# Side-chain swaps in a minibinder against an EfeO-type cupredoxin-like protein

The target was a bacterial EfeO-type cupredoxin-like domain-containing protein, possibly represented here by a single domain. Its binding site combined exposed hydrophobic loop and strand residues with a polar rim.

Target sequence: MHMPKATAQPGKAVAAKTVAIKNFAFAPAAVKVPVGTTVTWTNTDEEPHTVSATSGPFRSGTLMTGATYRYTFTKPGKYRYLCTIHPFMLGTVVVTQ

Starting sequence of the 63-residue, three-helix binder: QPFDFKKDAKNFFENIPDFTFEEQKEILGAFEVALIANRLDPKTFKFYEIMIKEFTEILEAQL

In silico complex, binder last:
Amino acid sequence: MHMPKATAQPGKAVAAKTVAIKNFAFAPAAVKVPVGTTVTWTNTDEEPHTVSATSGPFRSGTLMTGATYRYTFTKPGKYRYLCTIHPFMLGTVVVTQ
Amino acid sequence: QPFDFKKDAKNFFENIPDFTFEEQKEILGAFEVALIANRLDPKTFKFYEIMIKEFTEILEAQL
């Protein structure tokens, strides 16, 4: 479906506080949460992955199959992250006031 | 190696323009680390080598 808000990142972010790591991707790739929210990542791939902020405070270490990582966002902002093992895997958390 | 080189490269390059130039530079650094980490796996090493070359071209086009 064509999205009319192609110029704004928040329009692509879904309201969700859980992110699956599946098929070498973060699903959803972009989430939007209010300040104070704990986001949970779960690795559902057989391969190990990480959740690592590019320029922010969260780094999971290696998540094996079934492992979870949780981080509580206390400041508004846009937080980009990647898997450091597979750096083509990109994600975003948009934290709103 | 279960990831799909063509599909995952396509997805990456379709999404990377949404990132700032500074974010893109940090991601390129992560690709350089991944390249070295995979130096003994010729297929994965080549994948990252190609990704770095193409991503560098995108970064340089923004200067």

Target Pro87, Phe88 and Leu90 formed the hydrophobic centre of the site, flanked by Phe24 and Leu82, while the rim included Asn23, Thr54, Ser55 and Arg80. All structures and binding outcomes described here were computed, not measured. Each mutant was made from, and compared with, the best design up to that point, called the working design.

## The hydrophobic centre and target Arg80

The first mutant changed binder Asp18 to Gly in helix 1 and Ile27 to Leu in helix 2. Asp18 had touched target Gln9 and made a backbone hydrogen bond to Arg80, while Ile27 had rested against target Leu82 and Leu90. The modelled interaction became much weaker. Gly18 kept the hydrogen bond and Leu27 met target Pro87 and Leu90, but the binder shifted, and its Tyr48 lost a hydrogen bond to the backbone of target Ile85. Either the flexibility of glycine or the different branching of leucine could have been responsible.

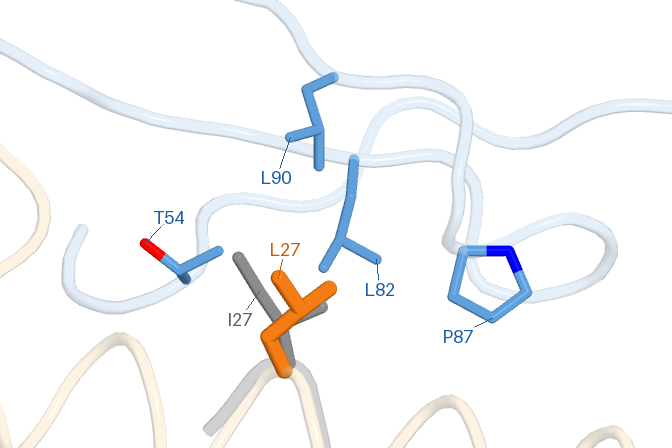
Binder Ile27 to Leu, with the old side chain in gray, the new one in orange, and target Thr54, Leu82, Pro87 and Leu90 in blue. Only one of the repeated predictions is pictured each time, with dashes for its possible hydrogen bonds; the text follows the consensus of the predictions, so the two can differ.

Binder Phe12, which lay in helix 1 against target Phe88 and Leu90, was swapped for Leu. The predicted effect was strongly negative. Leu12 still reached both partners, so the loss probably reflected a poorer fit, with a branched aliphatic group substituting badly for a broad aromatic face.

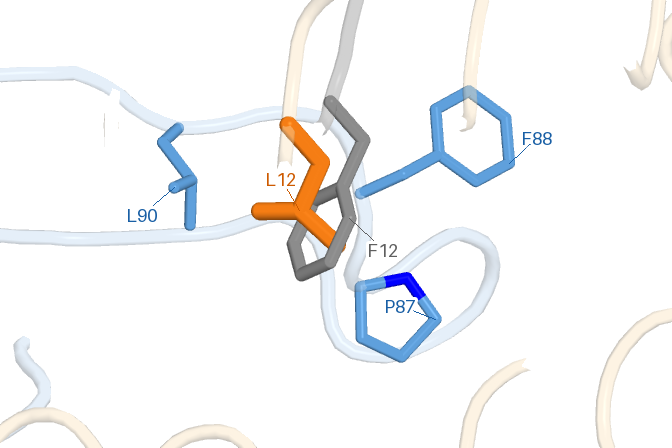
Binder Phe12 to Leu beside target Pro87, Phe88 and Leu90.

Another mutant altered the same contact with target Phe88 and Leu90 by changing binder Phe12 to Val. This too was predicted to be very harmful, and Phe12 stayed. Valine touched only Phe88, and together the two swaps suggested that this position needed the size or flatness of the ring.

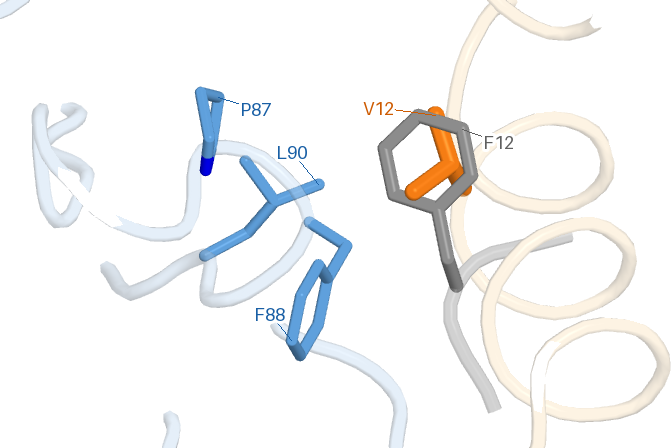
Binder Phe12 to Val, shown with target Pro87, Phe88 and Leu90.

Binder Phe3 to Trp was then paired with Glu23 to Trp. Phe3, in the N-terminal loop, had contacted target Phe24 and Phe88, and Glu23, in helix 2, had formed a salt bridge with target Arg80. The modelled interaction weakened sharply. The mutant could not be placed reliably on the target, leaving its contacts unknown. Removing the negative charge opposite the arginine was a plausible cause, as was crowding by either indole ring.

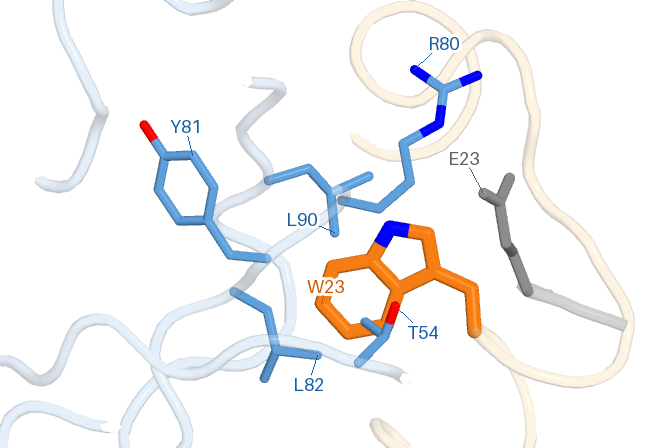
Binder Glu23 to Trp, laid onto the earlier design's pose near target Thr54, Arg80 and Leu82.

The next mutant combined binder Phe31 to Leu in helix 2 with Lys53 to Glu in helix 3. Phe31 had sat against target Pro87 and Phe88, whereas Lys53 had made no lasting contact. The modelled interaction got stronger, and both swaps entered the working design. Leu31 kept the same partners, and Glu53 stayed off the interface. The binder shifted so that its Lys7 hydrogen-bonded to the backbone of target Asn23, and its Asn15 and Ile16 replaced Ile27 against target Leu90. The smaller leucine may have allowed this resettling, although its effect was not separated from the charge reversal.

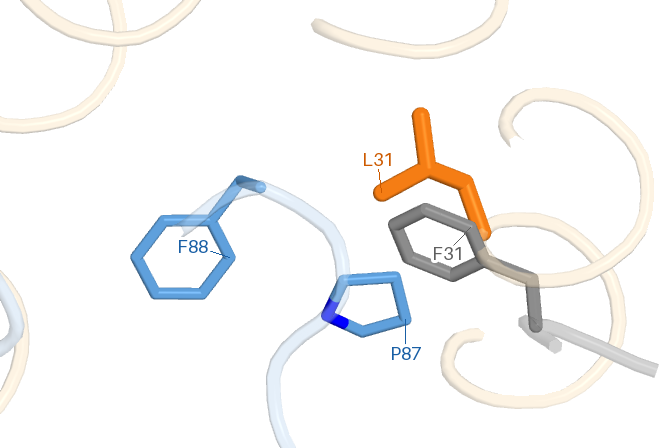
Binder Phe31 to Leu next to target Pro87 and Phe88.

## Helix 2 and the binder's N-terminal end

Binder Ile27, now in contact with target Leu82 alone, was changed to Ala. The swap was predicted to be harmless but offered no gain, and it was not kept. Ala27 only grazed target Leu82 and Pro87, while binder Glu23 gained a hydrogen bond to the backbone of target Ser55 and binder Glu26 reached target Thr54. These rim contacts may have offset the lost hydrophobic surface.

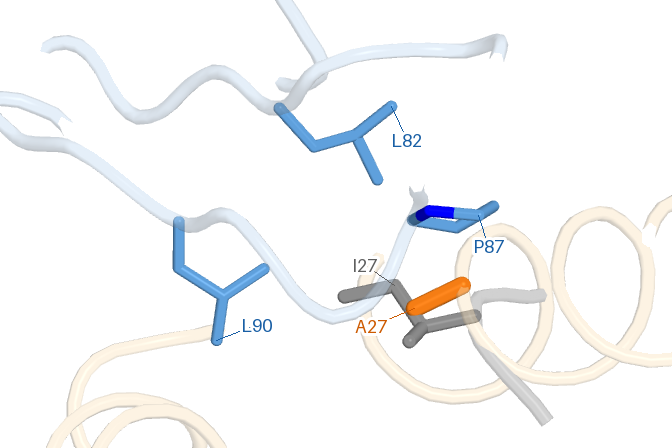
Binder Ile27 to Ala with target Leu82, Pro87 and Leu90.

A triple mutant changed binder Lys7 to Thr, Glu23 to Asn and Ile27 to Tyr. Lys7 had bonded to the backbone of target Asn23, and Ile27 had touched target Leu82. Glu23 had made hydrogen bonds to target Thr54 and Ser55 as well as its salt bridge to Arg80. The predicted effect was severely negative, and no dependable binding arrangement emerged. A shorter, neutral asparagine could not preserve the salt bridge, and tyrosine may have been too bulky, but no single swap could be blamed.

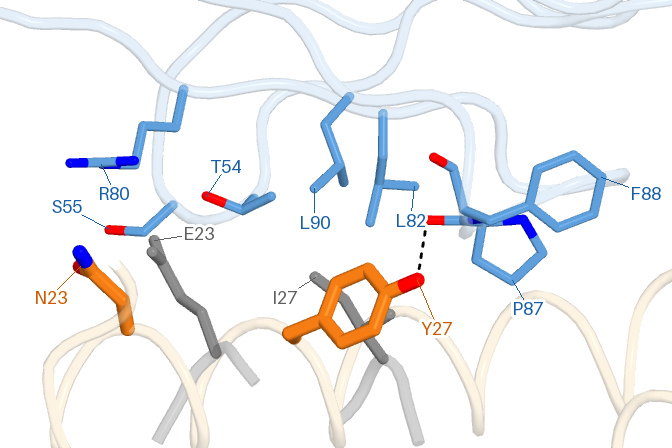
Binder Ile27 to Tyr and Glu23 to Asn, with target residues including Thr54, Ser55, Arg80 and Leu82.

Binder Pro2 to Leu came with Phe13 to Leu. Pro2 had leaned on target Phe24, while Phe13, in helix 1, had no regular partner on the target. The pair was predicted to be very harmful. Leu2 touched target Phe24 and Glu47, but the binder moved, losing the Lys7 hydrogen bond and the contacts of its Asn15 and Ile16 with target Leu90. One possibility was that Phe13 had supported helix 1 from within the binder.

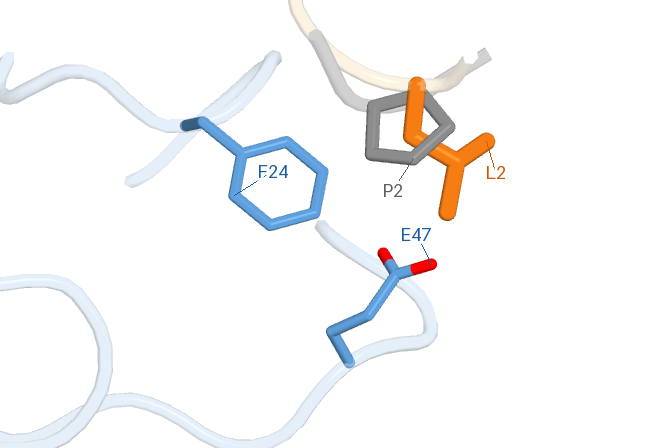
Binder Pro2 to Leu near target Phe24 and Glu47.

Changing binder Ile27 to Val trimmed one carbon from the side chain that met target Leu82. The predicted effect was positive, and Val27 was carried forward. Valine contacted target Leu90 instead, although binder Pro2 drew back from target Phe24 and binder Phe19 from target Tyr81. Since alanine had made no difference, valine probably offered a useful middle size, easier to accommodate than isoleucine yet large enough for hydrophobic contact.

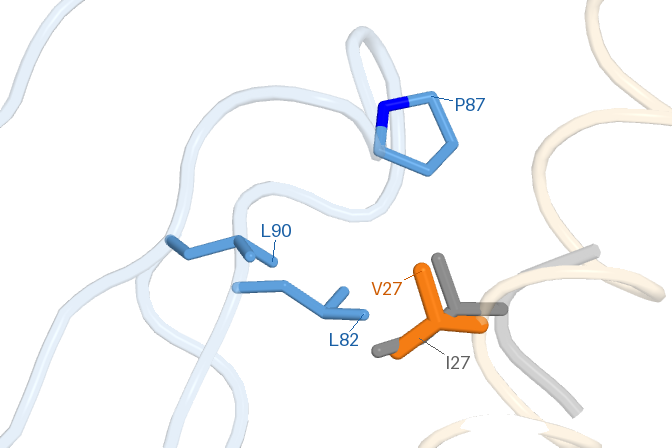
Binder Ile27 to Val among target Leu82, Pro87 and Leu90.

## Helix 3, helix 1 and the Phe19 loop

In helix 3, binder Tyr48 lay against target Pro87 and Phe88 and was swapped for Met. The modelled interaction got weaker. Met48 retained only Phe88, and despite some new contacts elsewhere, binder Asn15 and Ile16 left target Leu90. Aromatic rings stack well on proline, and a flexible methionine was probably a poor substitute.

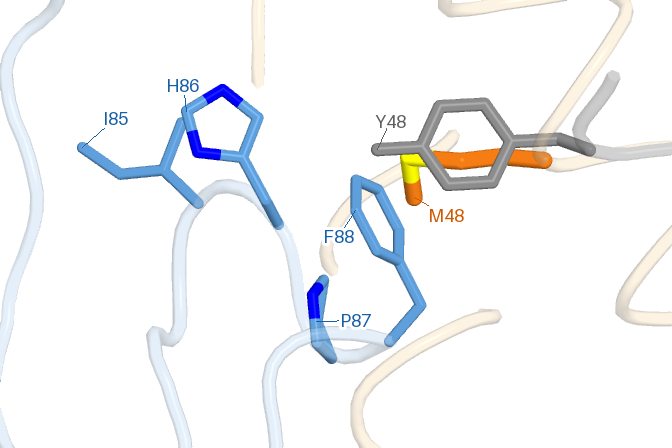
Binder Tyr48 to Met alongside target Ile85, His86, Pro87 and Phe88.

Binder Phe19 to Glu altered the loop after helix 1, where the ring had spanned target Thr54, Arg80 and Leu90. The swap was predicted to be highly harmful, and the position of the binder became uncertain. Although glutamate might have paired with the arginine, this spot apparently needed a nonpolar surface to cover Leu90 and the long side chain of Arg80.

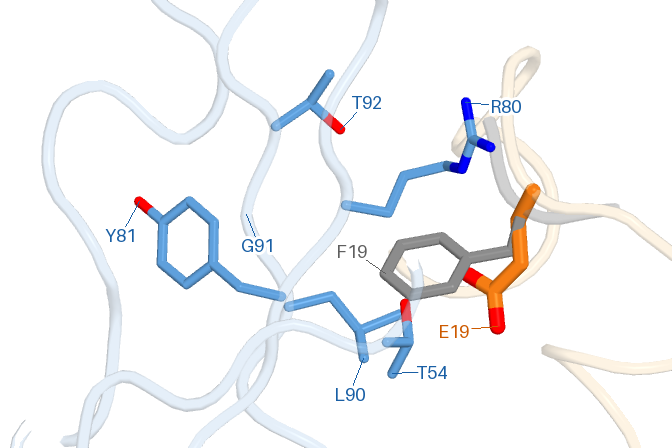
Binder Phe19 to Glu, overlaid on the earlier design's pose with target Thr54, Arg80 and Leu90.

Binder Asn11 to Val, Asp18 to Trp and Tyr48 to Leu were made together. Asn11 had brushed target Ala25, and Tyr48 had covered target Pro87 and Phe88. Asp18 had formed salt bridges with target Lys12 and Lys78 and a hydrogen bond with Thr92. A much weaker modelled interaction resulted. In the shifted complex, Val11 had no consistent partner, Trp18 made a backbone hydrogen bond to target Arg80, and Leu48 scarcely reached target Phe88. Lost charge pairing and lost aromatic contact may both have contributed.

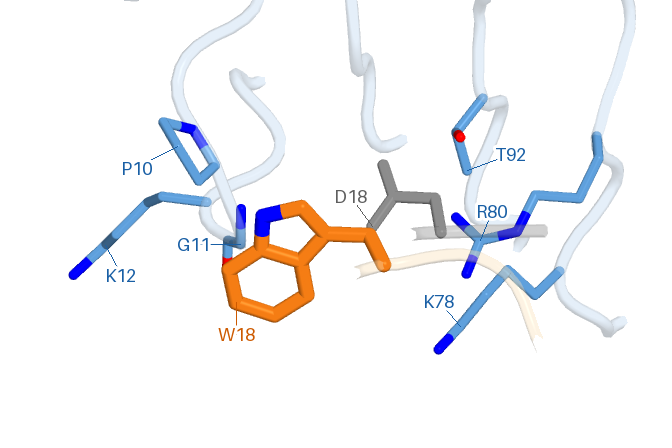
Binder Asp18 to Trp, with target residues including Lys12, Lys78, Arg80 and Thr92.

Binder Lys7 to Thr was next made alone, replacing the helix 1 residue that bonded to the backbone of target Asn23. Its predicted effect was negative. Thr7 made no sustained contact, probably because it was too short to span the gap. Farther away, binder Asp18 lost its salt bridge to target Lys78, and binder Phe19 separated from target Thr54.

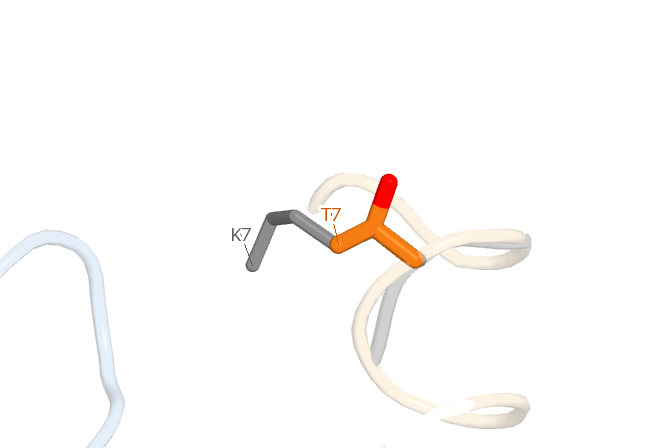
Binder Lys7 to Thr, with the old binder laid onto the new pose and no target residue close enough to draw.

Another mutant changed binder Phe3 to Lys, Phe12 to Ser and Phe19 to Gln. Between them, these rings had touched target Phe24, Thr54, Arg80, Phe88 and Leu90. The modelled interaction weakened greatly, with no trustworthy placement of the binder. Polar side chains presumably could not cover the hydrophobic centre, in line with the single swaps at binder positions 12 and 19.

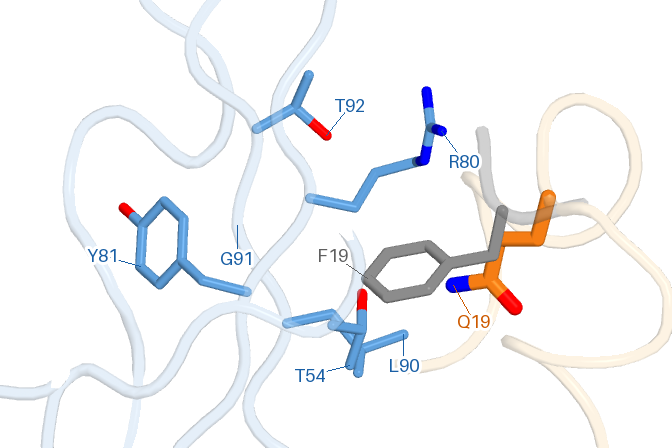
Binder Phe19 to Gln, set on the earlier design's pose beside target Thr54, Arg80 and Leu90.

Binder Asp8 to Glu and Glu14 to Phe, both in helix 1, accompanied Glu23 to Asp. Asp8 had contacted target Phe88, Glu14 had skimmed target Lys12, and Glu23 had engaged target Thr54, Ser55 and Arg80. The combination was predicted to be very harmful, and its contacts could not be assigned reliably. The swaps at positions 8 and 23 preserved charge, so side-chain length may have mattered, although the new phenylalanine could also have been the cause.

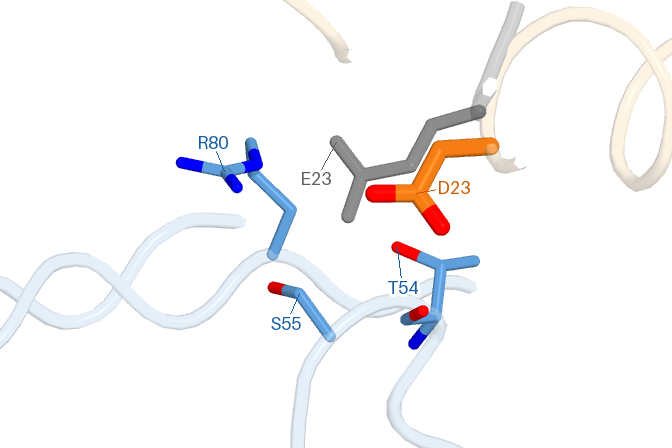
Binder Glu23 to Asp, placed on the earlier design's pose with target Thr54, Ser55 and Arg80.

## The edges of the interface

Binder Phe3 to Met was combined with Glu26 to Gln in helix 2 and Phe55 to Leu in helix 3. Phe3 had rested on target Phe24 and Phe88, Glu26 had lightly touched target Thr54, and Phe55 had no persistent target contact. The set was predicted to be helpful and joined the working design. Met3 kept both aromatic partners, Gln26 lay against target Thr54 and hydrogen-bonded to its backbone, and Leu55 remained off the interface. The amide of glutamine can donate a hydrogen bond where glutamate cannot, a possible explanation that no mutant tested in isolation.

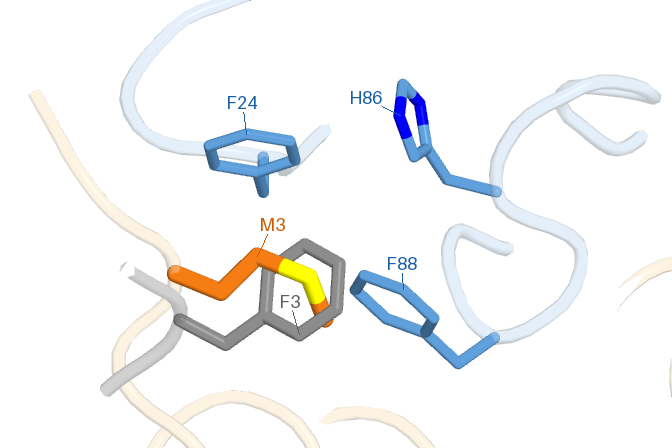
Binder Phe3 to Met near target Phe24, His86 and Phe88.

Binder Pro2, by now only in glancing contact with target Phe24, was changed to Ile. The modelled interaction was essentially unchanged, and proline was retained. Ile2 made the same marginal contact, suggesting that this position contributed little. It also hinted that Phe13 to Leu had driven the earlier loss in the Leu2 mutant, though the side chain and background differed.

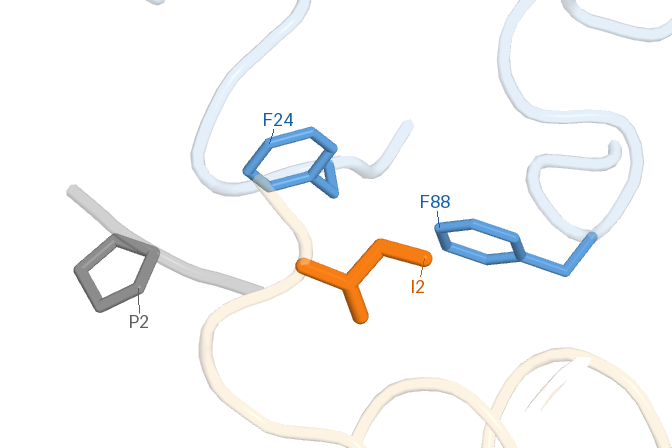
Binder Pro2 to Ile beside target Phe24 and Phe88, with the old binder laid onto the new pose.

Binder Glu32 to Lys in helix 2 and Leu40 to Asp in the following loop replaced residues with no stable target contact. The predicted effect was neutral, and neither swap was kept. The new side chains also stayed off the interface, which probably explained why the changes in charge were tolerated.

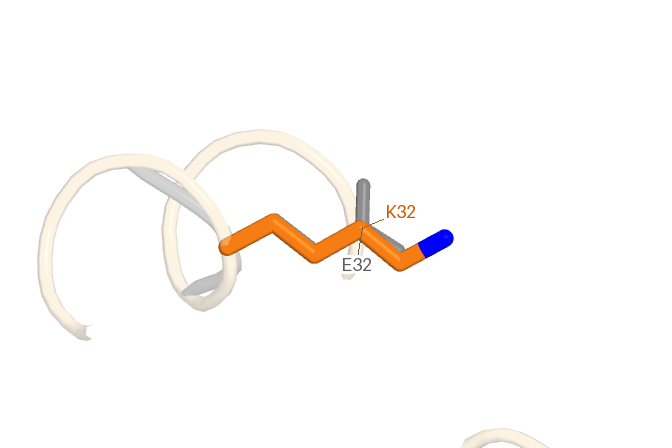
Binder Glu32 to Lys, with the old binder superimposed on the new pose and no target residue near enough to show.

## The interface as a whole

The best design differed from the start by Phe3 to Met, Glu26 to Gln, Ile27 to Val, Phe31 to Leu, Lys53 to Glu and Phe55 to Leu. Its modelled interaction was far stronger than that of the starting binder, and its interface was predicted with confidence.

Final sequence: QPMDFKKDAKNFFENIPDFTFEEQKQVLGALEVALIANRLDPKTFKFYEIMIEELTEILEAQL

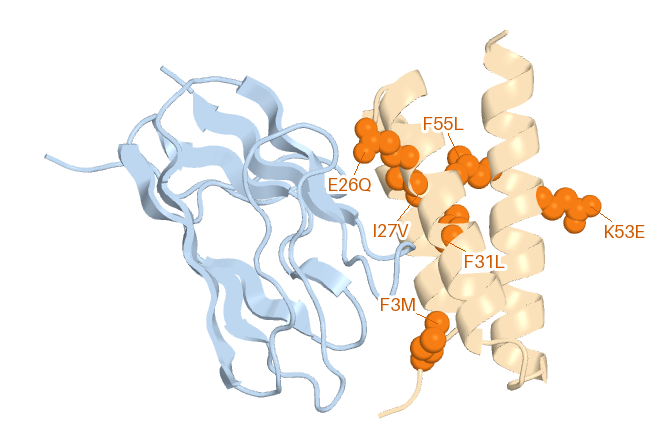
The final complex, with the target in pale blue, the binder in pale orange and the side chains that differ from the start as orange spheres.

The predictions favored hydrophobic cover over target Pro87, Phe88 and Leu90. Single swaps supported aromatic rings at binder Phe12, Phe19 and Tyr48, and a compact valine at position 27. Binder Met3 and Leu31 also suited the site, although both arrived alongside other swaps.

At the rim, the predictions favored a long hydrogen-bond donor, binder Lys7, for the backbone of target Asn23. Less directly, combined swaps pointed to binder Glu23 for target Arg80, Thr54 and Ser55, and to binder Gln26 for the backbone of target Thr54. The binder changes to avoid, according to the models, were smaller aliphatic residues at position 12, a negative charge at 19, loss of the ring at 48 and a short side chain at 7. Replacing Glu23 or placing a bulky residue at 27 also appeared unfavorable, though neither was tested alone.